# Reshaping a minibinder for phosphoribosyl-AMP cyclohydrolase

The target was a bacterial phosphoribosyl-AMP cyclohydrolase, an enzyme of histidine biosynthesis. Its binding site combined a largely hydrophobic patch of beta strands with loops rich in polar and charged residues.

Target sequence: MTLDPQIAARLKRNADGLVTAVVQERGSKDVLMVAWMDDAALARTLETREATYYSRSRGQQWVKGETSGHTQYVHSVRLDCDGDTVLLTVDQVGGACHTGDHSCFDADVLLHPQD

The starting design, a 74-residue minibinder: GFKPFPFDAGDYDVSILYRKGSSPSNALLYNVIKGDDAYVLTREEIVEFLKENKELFEEEFDDDFDELLDELEN

Computed backbone of the complex, before any changes:
């Protein structure tokens, strides 16, 4: 999938051609994870609303939860003012820690949401 | 903004997310990705993970690995 050129022009990519993706749960705004995206992963995310990232260790894209079922439906994507970070707001299926319960993180704020 | 500090080795994508101007010891999130899933760890857990996989990370990062561990352990 090809990224919209107007979006692509706004990205500040690192030396590997990647931007940071910060992923938060819709509603709670809890930060669920951080990952990397190349242009193609971002394009796929925007077009399908299925959260898609780039794995540096494997050198390929991956769709979150494609095997595990812990999928992330993307409600919105926002770019930070520096252009090097995108914020995904998602509805995540599962994704609690190994126990399958609410997050391994308690409700205490370790990350203050940007309103 | 936020600043990721990536440590990728073997099949693991490891990231430490912290505010610009802060340090990895005050990170907002410690994150290990393997396969199609992500595991968020406490500072103590990421230290343990890095030590358990020391050979992978030392080979990739040399002295930078030791500096990170030292900073995380305080």
């Amino acid at each position: 999938m090809t990224l919209d050129p107007q979006i692509a022009a706004r990205l500040k990519r690192n030396a590997d051609g990647l931007v940071t993706a910060v992923v938060q749960e819709r509603g709670s705004k809890d930060v669920l994870m951080v990952a990397w995206m190349d242009d193609a992963a971002l394009a796929r995310t925007l077009e399908t609303r299925e959260a898609t990232y780039y794995s540096r260790s494997r050198g390929q894209q991956w769709v979150k939860g494609e095997t595990s079922g812990h999928t992330q439906y993307v409600h919105s994507v926002r770019l930070d003012c520096d252009g090097d970070t995108v914020l995904l707001t998602v509805d995540q299926v599962g994704g609690a820690c190994h126990t399958g319960d609410h997050s391994c993180f308690d409700a205490d704020v370790l990350l203050h949401p940007q309103d | 903004g936020f600043k990721p500090f990536p440590f990728d080795a073997g099949d693991y994508d490891v990231s430490i997310l912290y505010r610009k101007g802060s340090s990895p010891s005050n990170a907002l999130l410690y994150n290990v990705i393997k396969g199609d899933d992500a595991y968020v760890l406490t500072r103590e857990e990421i230290v343990e993970f890095l030590k358990e996989n020391k050979e992978l990370f030392e080979e990739e990062f040399d002295d930078d690995f030791d500096e990170l561990l030292d900073e995380l352990e305080n």

All structures and effects on binding described here came from computation, not from measurement.

At the start, binder strand residues P4, P6, L17, L29 and I33 covered a surface that included the target's M33, V34, W36 and W62. Binder aspartates D8, D13, D36 and D37 made polar contacts along the target's S55–R58 and K64–H70 stretches. Each variant was built on the working design, meaning the best one so far, and compared with it.

## L29M

The L29M variant ranked lower than the starting design. Leucine in the binder's third strand had rested against the target's V31 and M33, whereas with methionine no reliable binding pose emerged. Both side chains are hydrophobic, so the longer, more flexible shape may have been the difficulty.

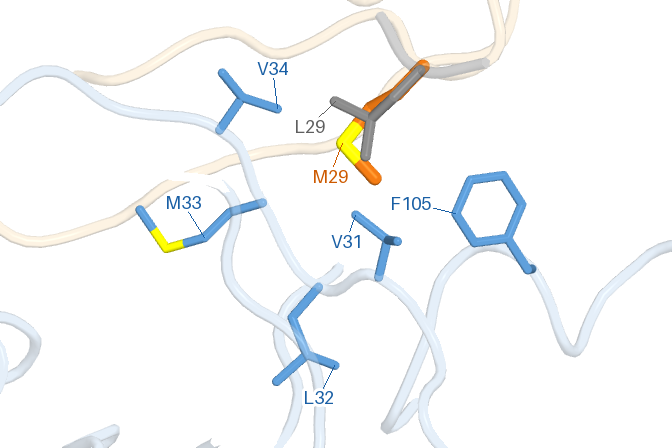
L29M beside target V31, M33 and V34, with the old side chain in gray, the new one in orange and target residues in blue. Here and below, any dashes link polar atoms that lie close in one sampled model; the text follows the consensus of the predictions, so the two can differ.

## F2M + D36E

Combining F2M + D36E lowered the ranking, and the binder could not be placed with confidence. Binder F2 had only grazed the target's T85, but D36, in a binder loop, had hydrogen bonded to the target backbone from G65 through S68. Glutamate's extra carbon could have spoiled that close fit, although F2M may also have contributed.

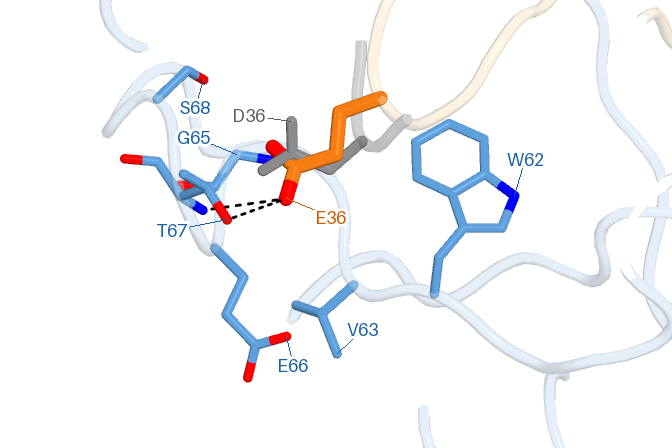
D36E shown with target W62 and G65 through S68.

## L28F

With L28F, the ranking stayed about level, and the starting design was retained. Neither side chain at this third-strand position made a consistent contact with the target, which probably explains the tolerance. Elsewhere, binder V40 lost its contact with target F105 at little apparent cost.

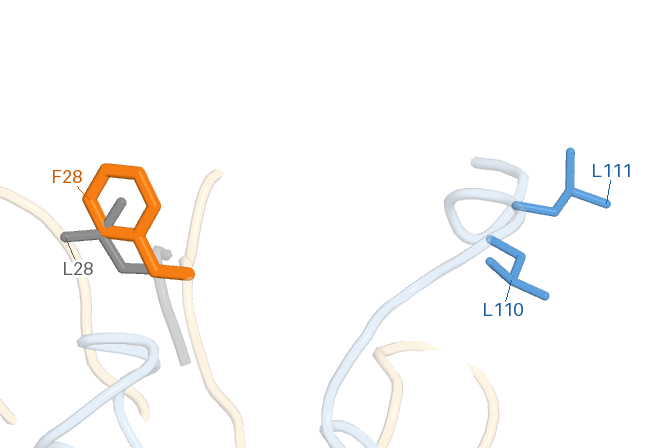
L28F with the target's L110 and L111.

## D37E + V40A

D37E + V40A ranked higher and became the working design. Both positions lay in the binder's fourth strand. E37 kept the aspartate's salt bridge to target K64 and its hydrogen bonds to S68 and H70, and now also packed against those last two residues. The small A40 only brushed target L32, where valine had leaned on F105.

Binder D36 also gained a hydrogen bond to target S68, while binder L29 lost contact with V31. A longer acid fitting more snugly against the loop is a plausible explanation, but the two substitutions were not separated.

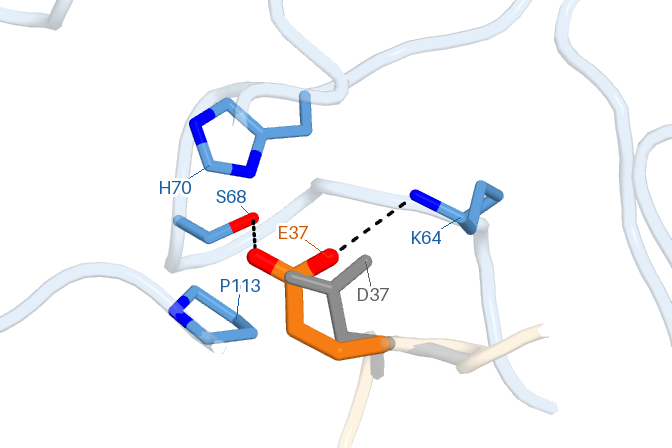
D37E among target K64, S68 and H70.

## P4V + D62G

The pair P4V + D62G ranked far lower, leaving no dependable model of the complex. P4, in the binder's first strand, had sat against target T20 and W36, while binder D62 lay in a loop without lasting target contacts. Valine may have fitted poorly, or losing a proline and adding a glycine may have loosened the binder's fold.

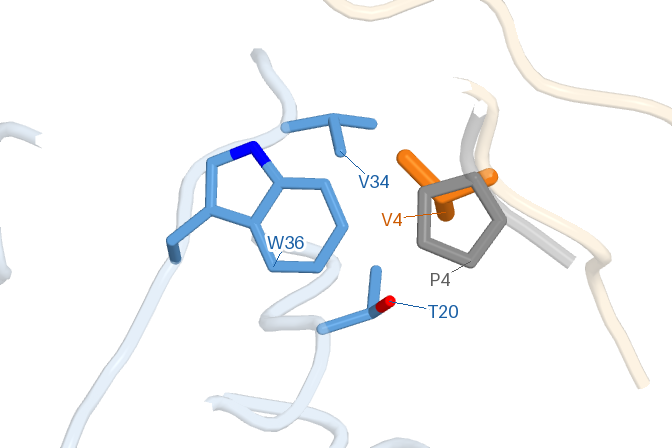
P4V next to target T20, V34 and W36.

## E45R

E45R left the ranking essentially unchanged and was not carried forward. This position in the binder's first helix had no stable contact with the target as either glutamate or arginine, which is probably why even a reversal of charge mattered so little.

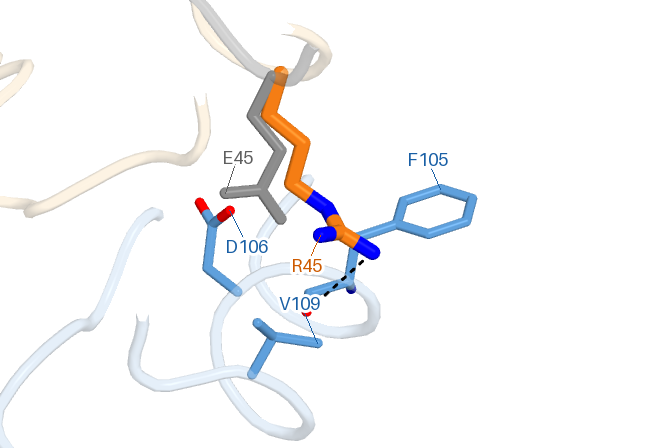
E45R with target F105, D106 and V109, the old binder overlaid on the new pose.

## Y12D + K20S

A steep drop in rank followed Y12D + K20S, and the binding pose became uncertain. Both were binder loop residues. Y12 had scarcely reached target S57, but K20 had formed salt bridges with target D82 and D84. Serine is short and uncharged, so it cannot replace those bridges. That loss is a likely cause, though an added acid at position 12 could also have hurt.

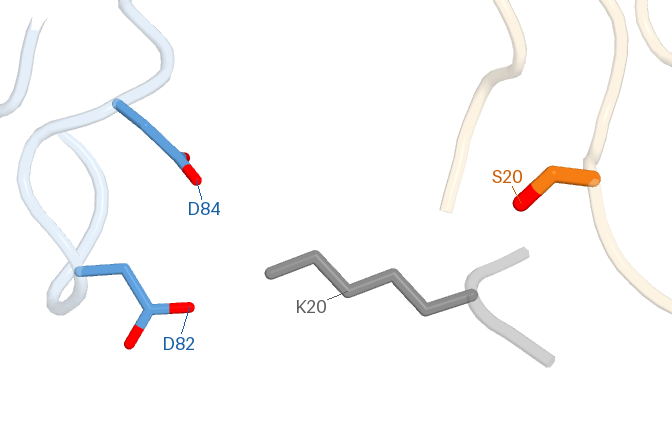
K20S with target D82 and D84, the variant overlaid on the earlier design's pose.

## P4Q

On its own, P4Q ranked far higher, joining D37E + V40A in the working design. Glutamine preserved proline's packing against target T20 and W36 and extended it to V34. It also hydrogen bonded to T20 and to the backbone of A35. Nearby, binder F2 settled against target V22, while binder D36 lost its packing on W62.

Even a hydrophobic strand surface has polar backbone groups. Glutamine probably suited this one because its carbon chain could pack while its amide made hydrogen bonds that proline's ring cannot.

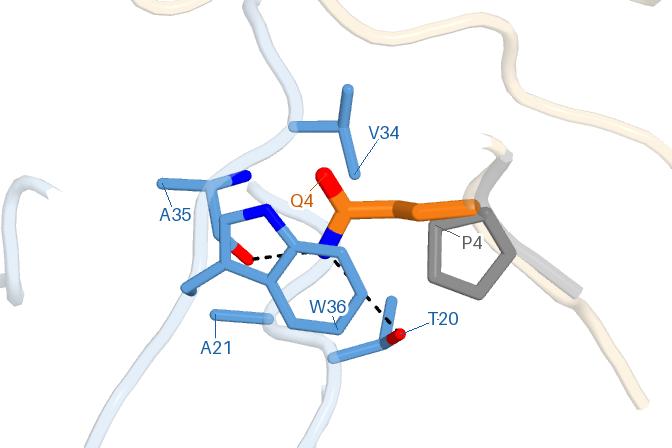
P4Q alongside target T20, V34, A35 and W36.

## E37D + Y39A

E37D + Y39A ranked much lower than the new working design. Back as aspartate, binder residue 37 kept its links to target K64 and S68, but lost the H70 hydrogen bond and its packing. Y39, on the same strand, had lain against target H98, whereas alanine made only glancing contact with C97, H98 and C104. Both shorter side chains appeared to give up useful reach, and their shares of the loss could not be separated.

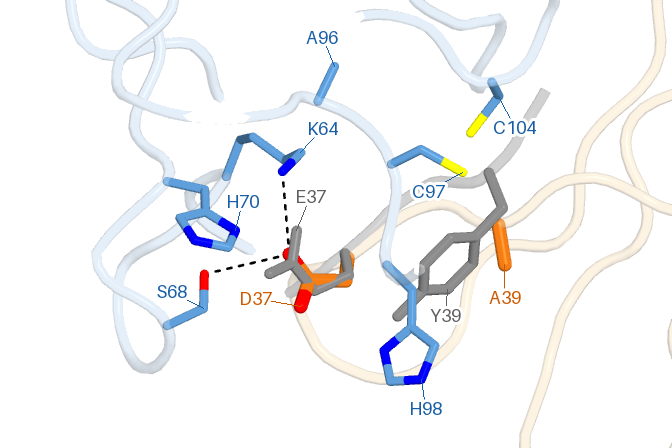
E37D + Y39A with target K64, S68, H70 and H98.

## L17V + I33L

The L17V + I33L variant came out far lower in rank. In the binder's second strand, residue 17 still touched target V34, and in the third, residue 33 still met A35 and W62. Other contacts shifted: binder N31 and E37 stopped packing on target M33 and H70, respectively, while binder D13 and L29 gained contact with R56 and F105. These modest changes did not explain so large a drop.

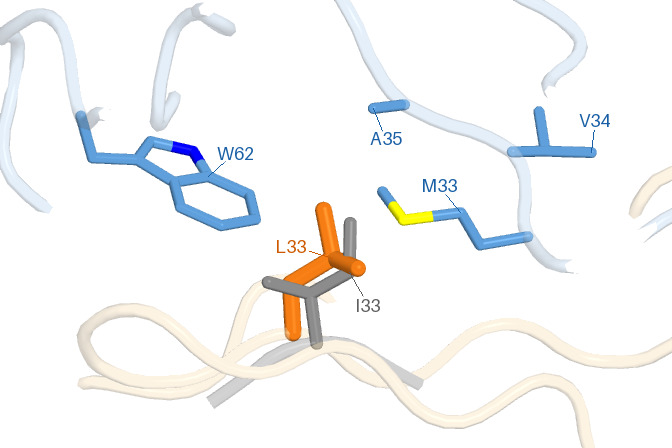
I33L near the target's A35 and W62.

## L17A + D36H

Ranking fell sharply with L17A + D36H, and no trustworthy pose was found. Alanine removed most of the side chain that had touched target V34. Histidine put a bulky, mostly neutral ring where aspartate had bonded to the target's G65–S68 loop. Backbone NH groups are good partners for a carboxylate, so this exchange may have been costly, but either substitution could account for the result.

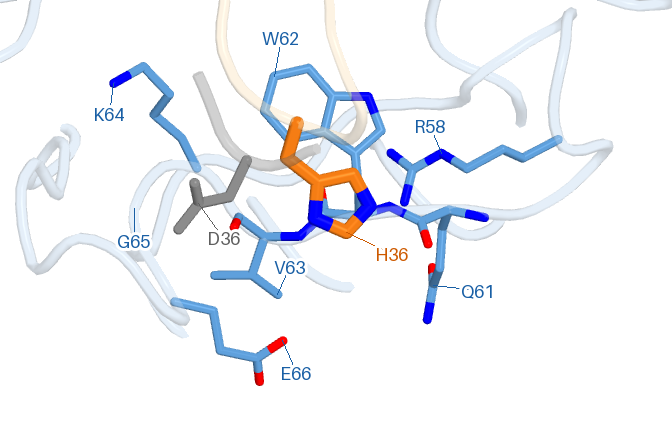
D36H with target W62, G65 and E66, the variant superimposed on the earlier design's pose.

## G35A

G35A alone ranked far lower. The glycine, in a binder loop, had made a backbone hydrogen bond to target R58, and adding a methyl group left the complex without a convincing pose. Glycine can adopt backbone angles that strain other residues. The loop may have needed that freedom, or simply lacked room for a side chain.

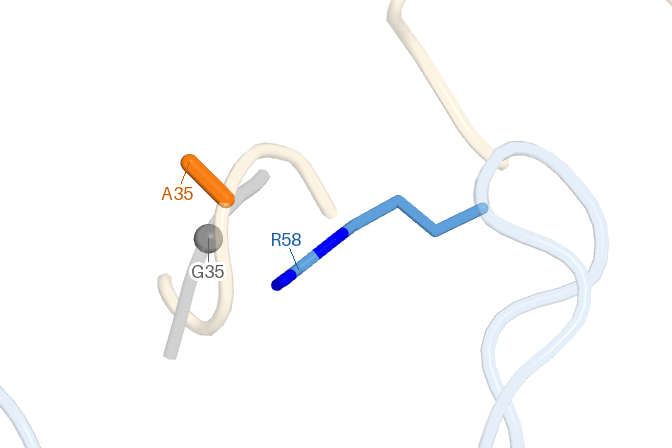
G35A beside target R58.

## Q4V + G35P

Together, Q4V + G35P ranked much lower, with no reliable placement of the binder. Valine's side chain cannot reproduce glutamine's hydrogen bonds to target T20 and A35, and proline restricts the backbone where glycine had bonded to R58. The result was consistent with G35A, though valine at position 4 had again been tested only alongside another substitution.

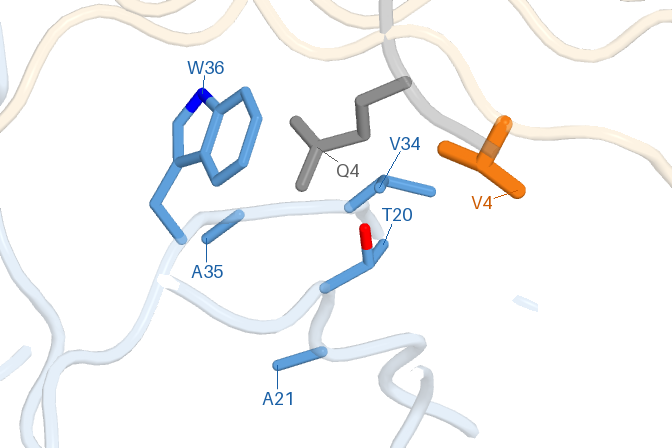
Q4V with target T20, A35 and W36.

## P6Q + N31Q

P6Q + N31Q sent the ranking far lower and left the pose unresolved. Binder P6 had nestled against target W36 and R56. N31, in the third strand, had packed on target M33 and V34 and hydrogen bonded to the V34 backbone. Glutamine may have been too flexible at one position or too long at the other, however well it had served at position 4.

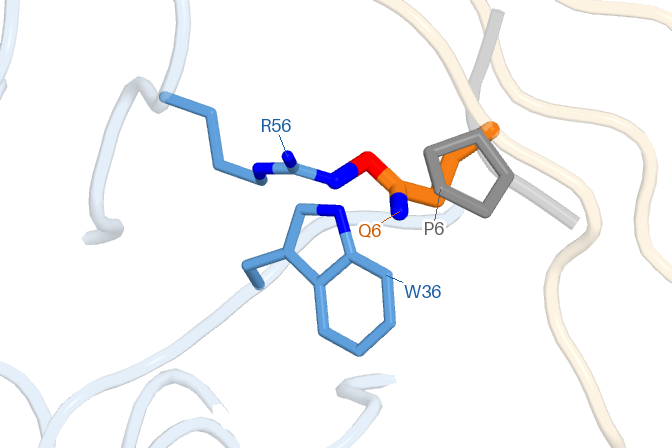
P6Q next to the target's W36 and R56.

## L29V + A40E

The variant carrying L29V + A40E ranked far below the working design. V29 retained contact with target V34 and added V31, while E40 only skimmed V31 and L32. Elsewhere, binder F2 left target V22 and binder D11 lost its backbone hydrogen bond to S57, although D8 gained packing. Placing a charge near hydrophobic residues may have been unfavorable, but the contacts gave no clear cause.

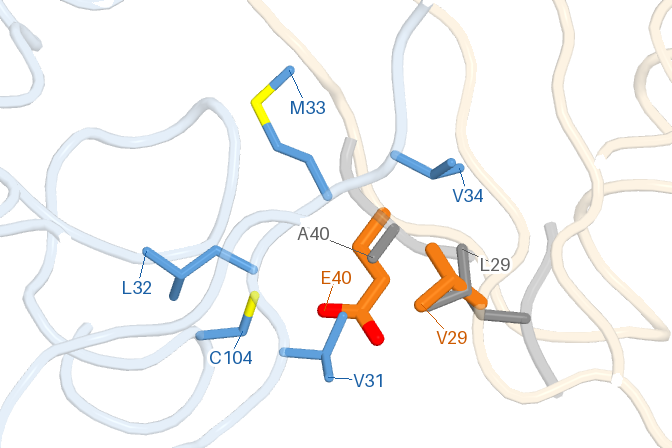
L29V + A40E with target V31, L32 and V34.

## Q4R + D36E

With Q4R + D36E, the design ranked much lower. Arginine still packed on the target strands and bonded to the A35 backbone, but lost the hydrogen bond to T20. E36 traded aspartate's network along the target's G65–S68 backbone for a hydrogen bond to T67 and contact with W62. Binder D13 also lost its hold on target S55.

Both variants containing D36E had thus ranked lower, suggesting that length mattered here as well as charge, though neither isolated the substitution.

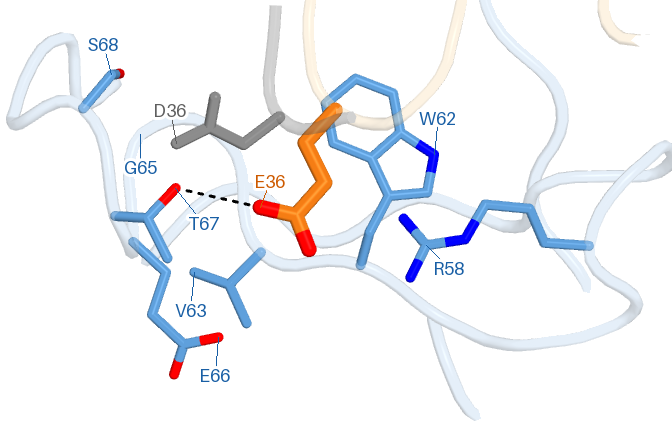
D36E beside target W62, G65, T67 and S68.

## D13M

The single substitution D13M ranked far lower. Aspartate in the binder's second strand had hydrogen bonded to target S55 and S57 and to the backbone of R56 and S57. Methionine made none of these bonds and lay against W36 instead. Binder D11 and G35 also lost their backbone bonds to target S57 and R58, suggesting that D13 had helped align the binder with this whole loop.

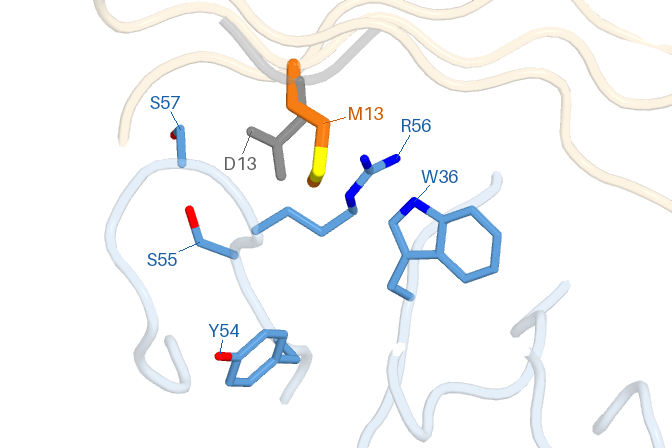
D13M with target W36, S55, R56 and S57.

## The design with P4Q + D37E + V40A

The best design overall carried P4Q + D37E + V40A. It ranked far higher than the start, and its interface was predicted with confidence.

Final sequence: GFKQFPFDAGDYDVSILYRKGSSPSNALLYNVIKGDEAYALTREEIVEFLKENKELFEEEFDDDFDELLDELEN

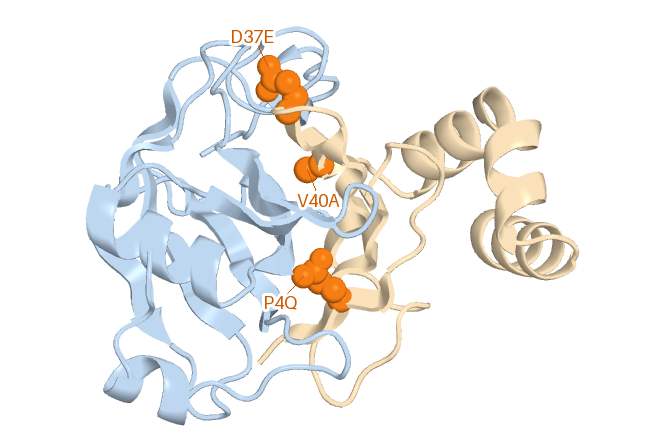
The whole final complex, with the target in pale blue, the binder in pale orange and the side chains of P4Q + D37E + V40A as orange spheres.

## What this target wants from a binder

The predictions favored a binder that covered the target's hydrophobic strands while also hydrogen bonding to their backbone. Glutamine at binder position 4 was the clearest example. Binder F2, P6, L17, L29, N31, I33 and A38 completed that surface, and even conservative changes among the leucines and isoleucine ranked lower.

At the target's loops, the preferred design used acids of particular lengths: aspartate at binder position 13 for S55–S57, aspartate at 36 for G65–S68, and glutamate at 37 for K64, S68 and H70, accompanied by alanine at 40. It also kept glycine at 35, lysine at 20 opposite target D82 and D84, and tyrosine at 39 against H98. Support for positions 20, 36, 37, 39 and 40 came only from paired substitutions.

The predictions argued most directly against a hydrophobic replacement for D13, a side chain at position 35 and methionine at 29. The tested changes at binder positions 28 and 45, which lacked steady contacts, made little difference. Within the interface, the predictions favored matching each side chain's length and shape to the site, as well as its charge or hydrophobicity.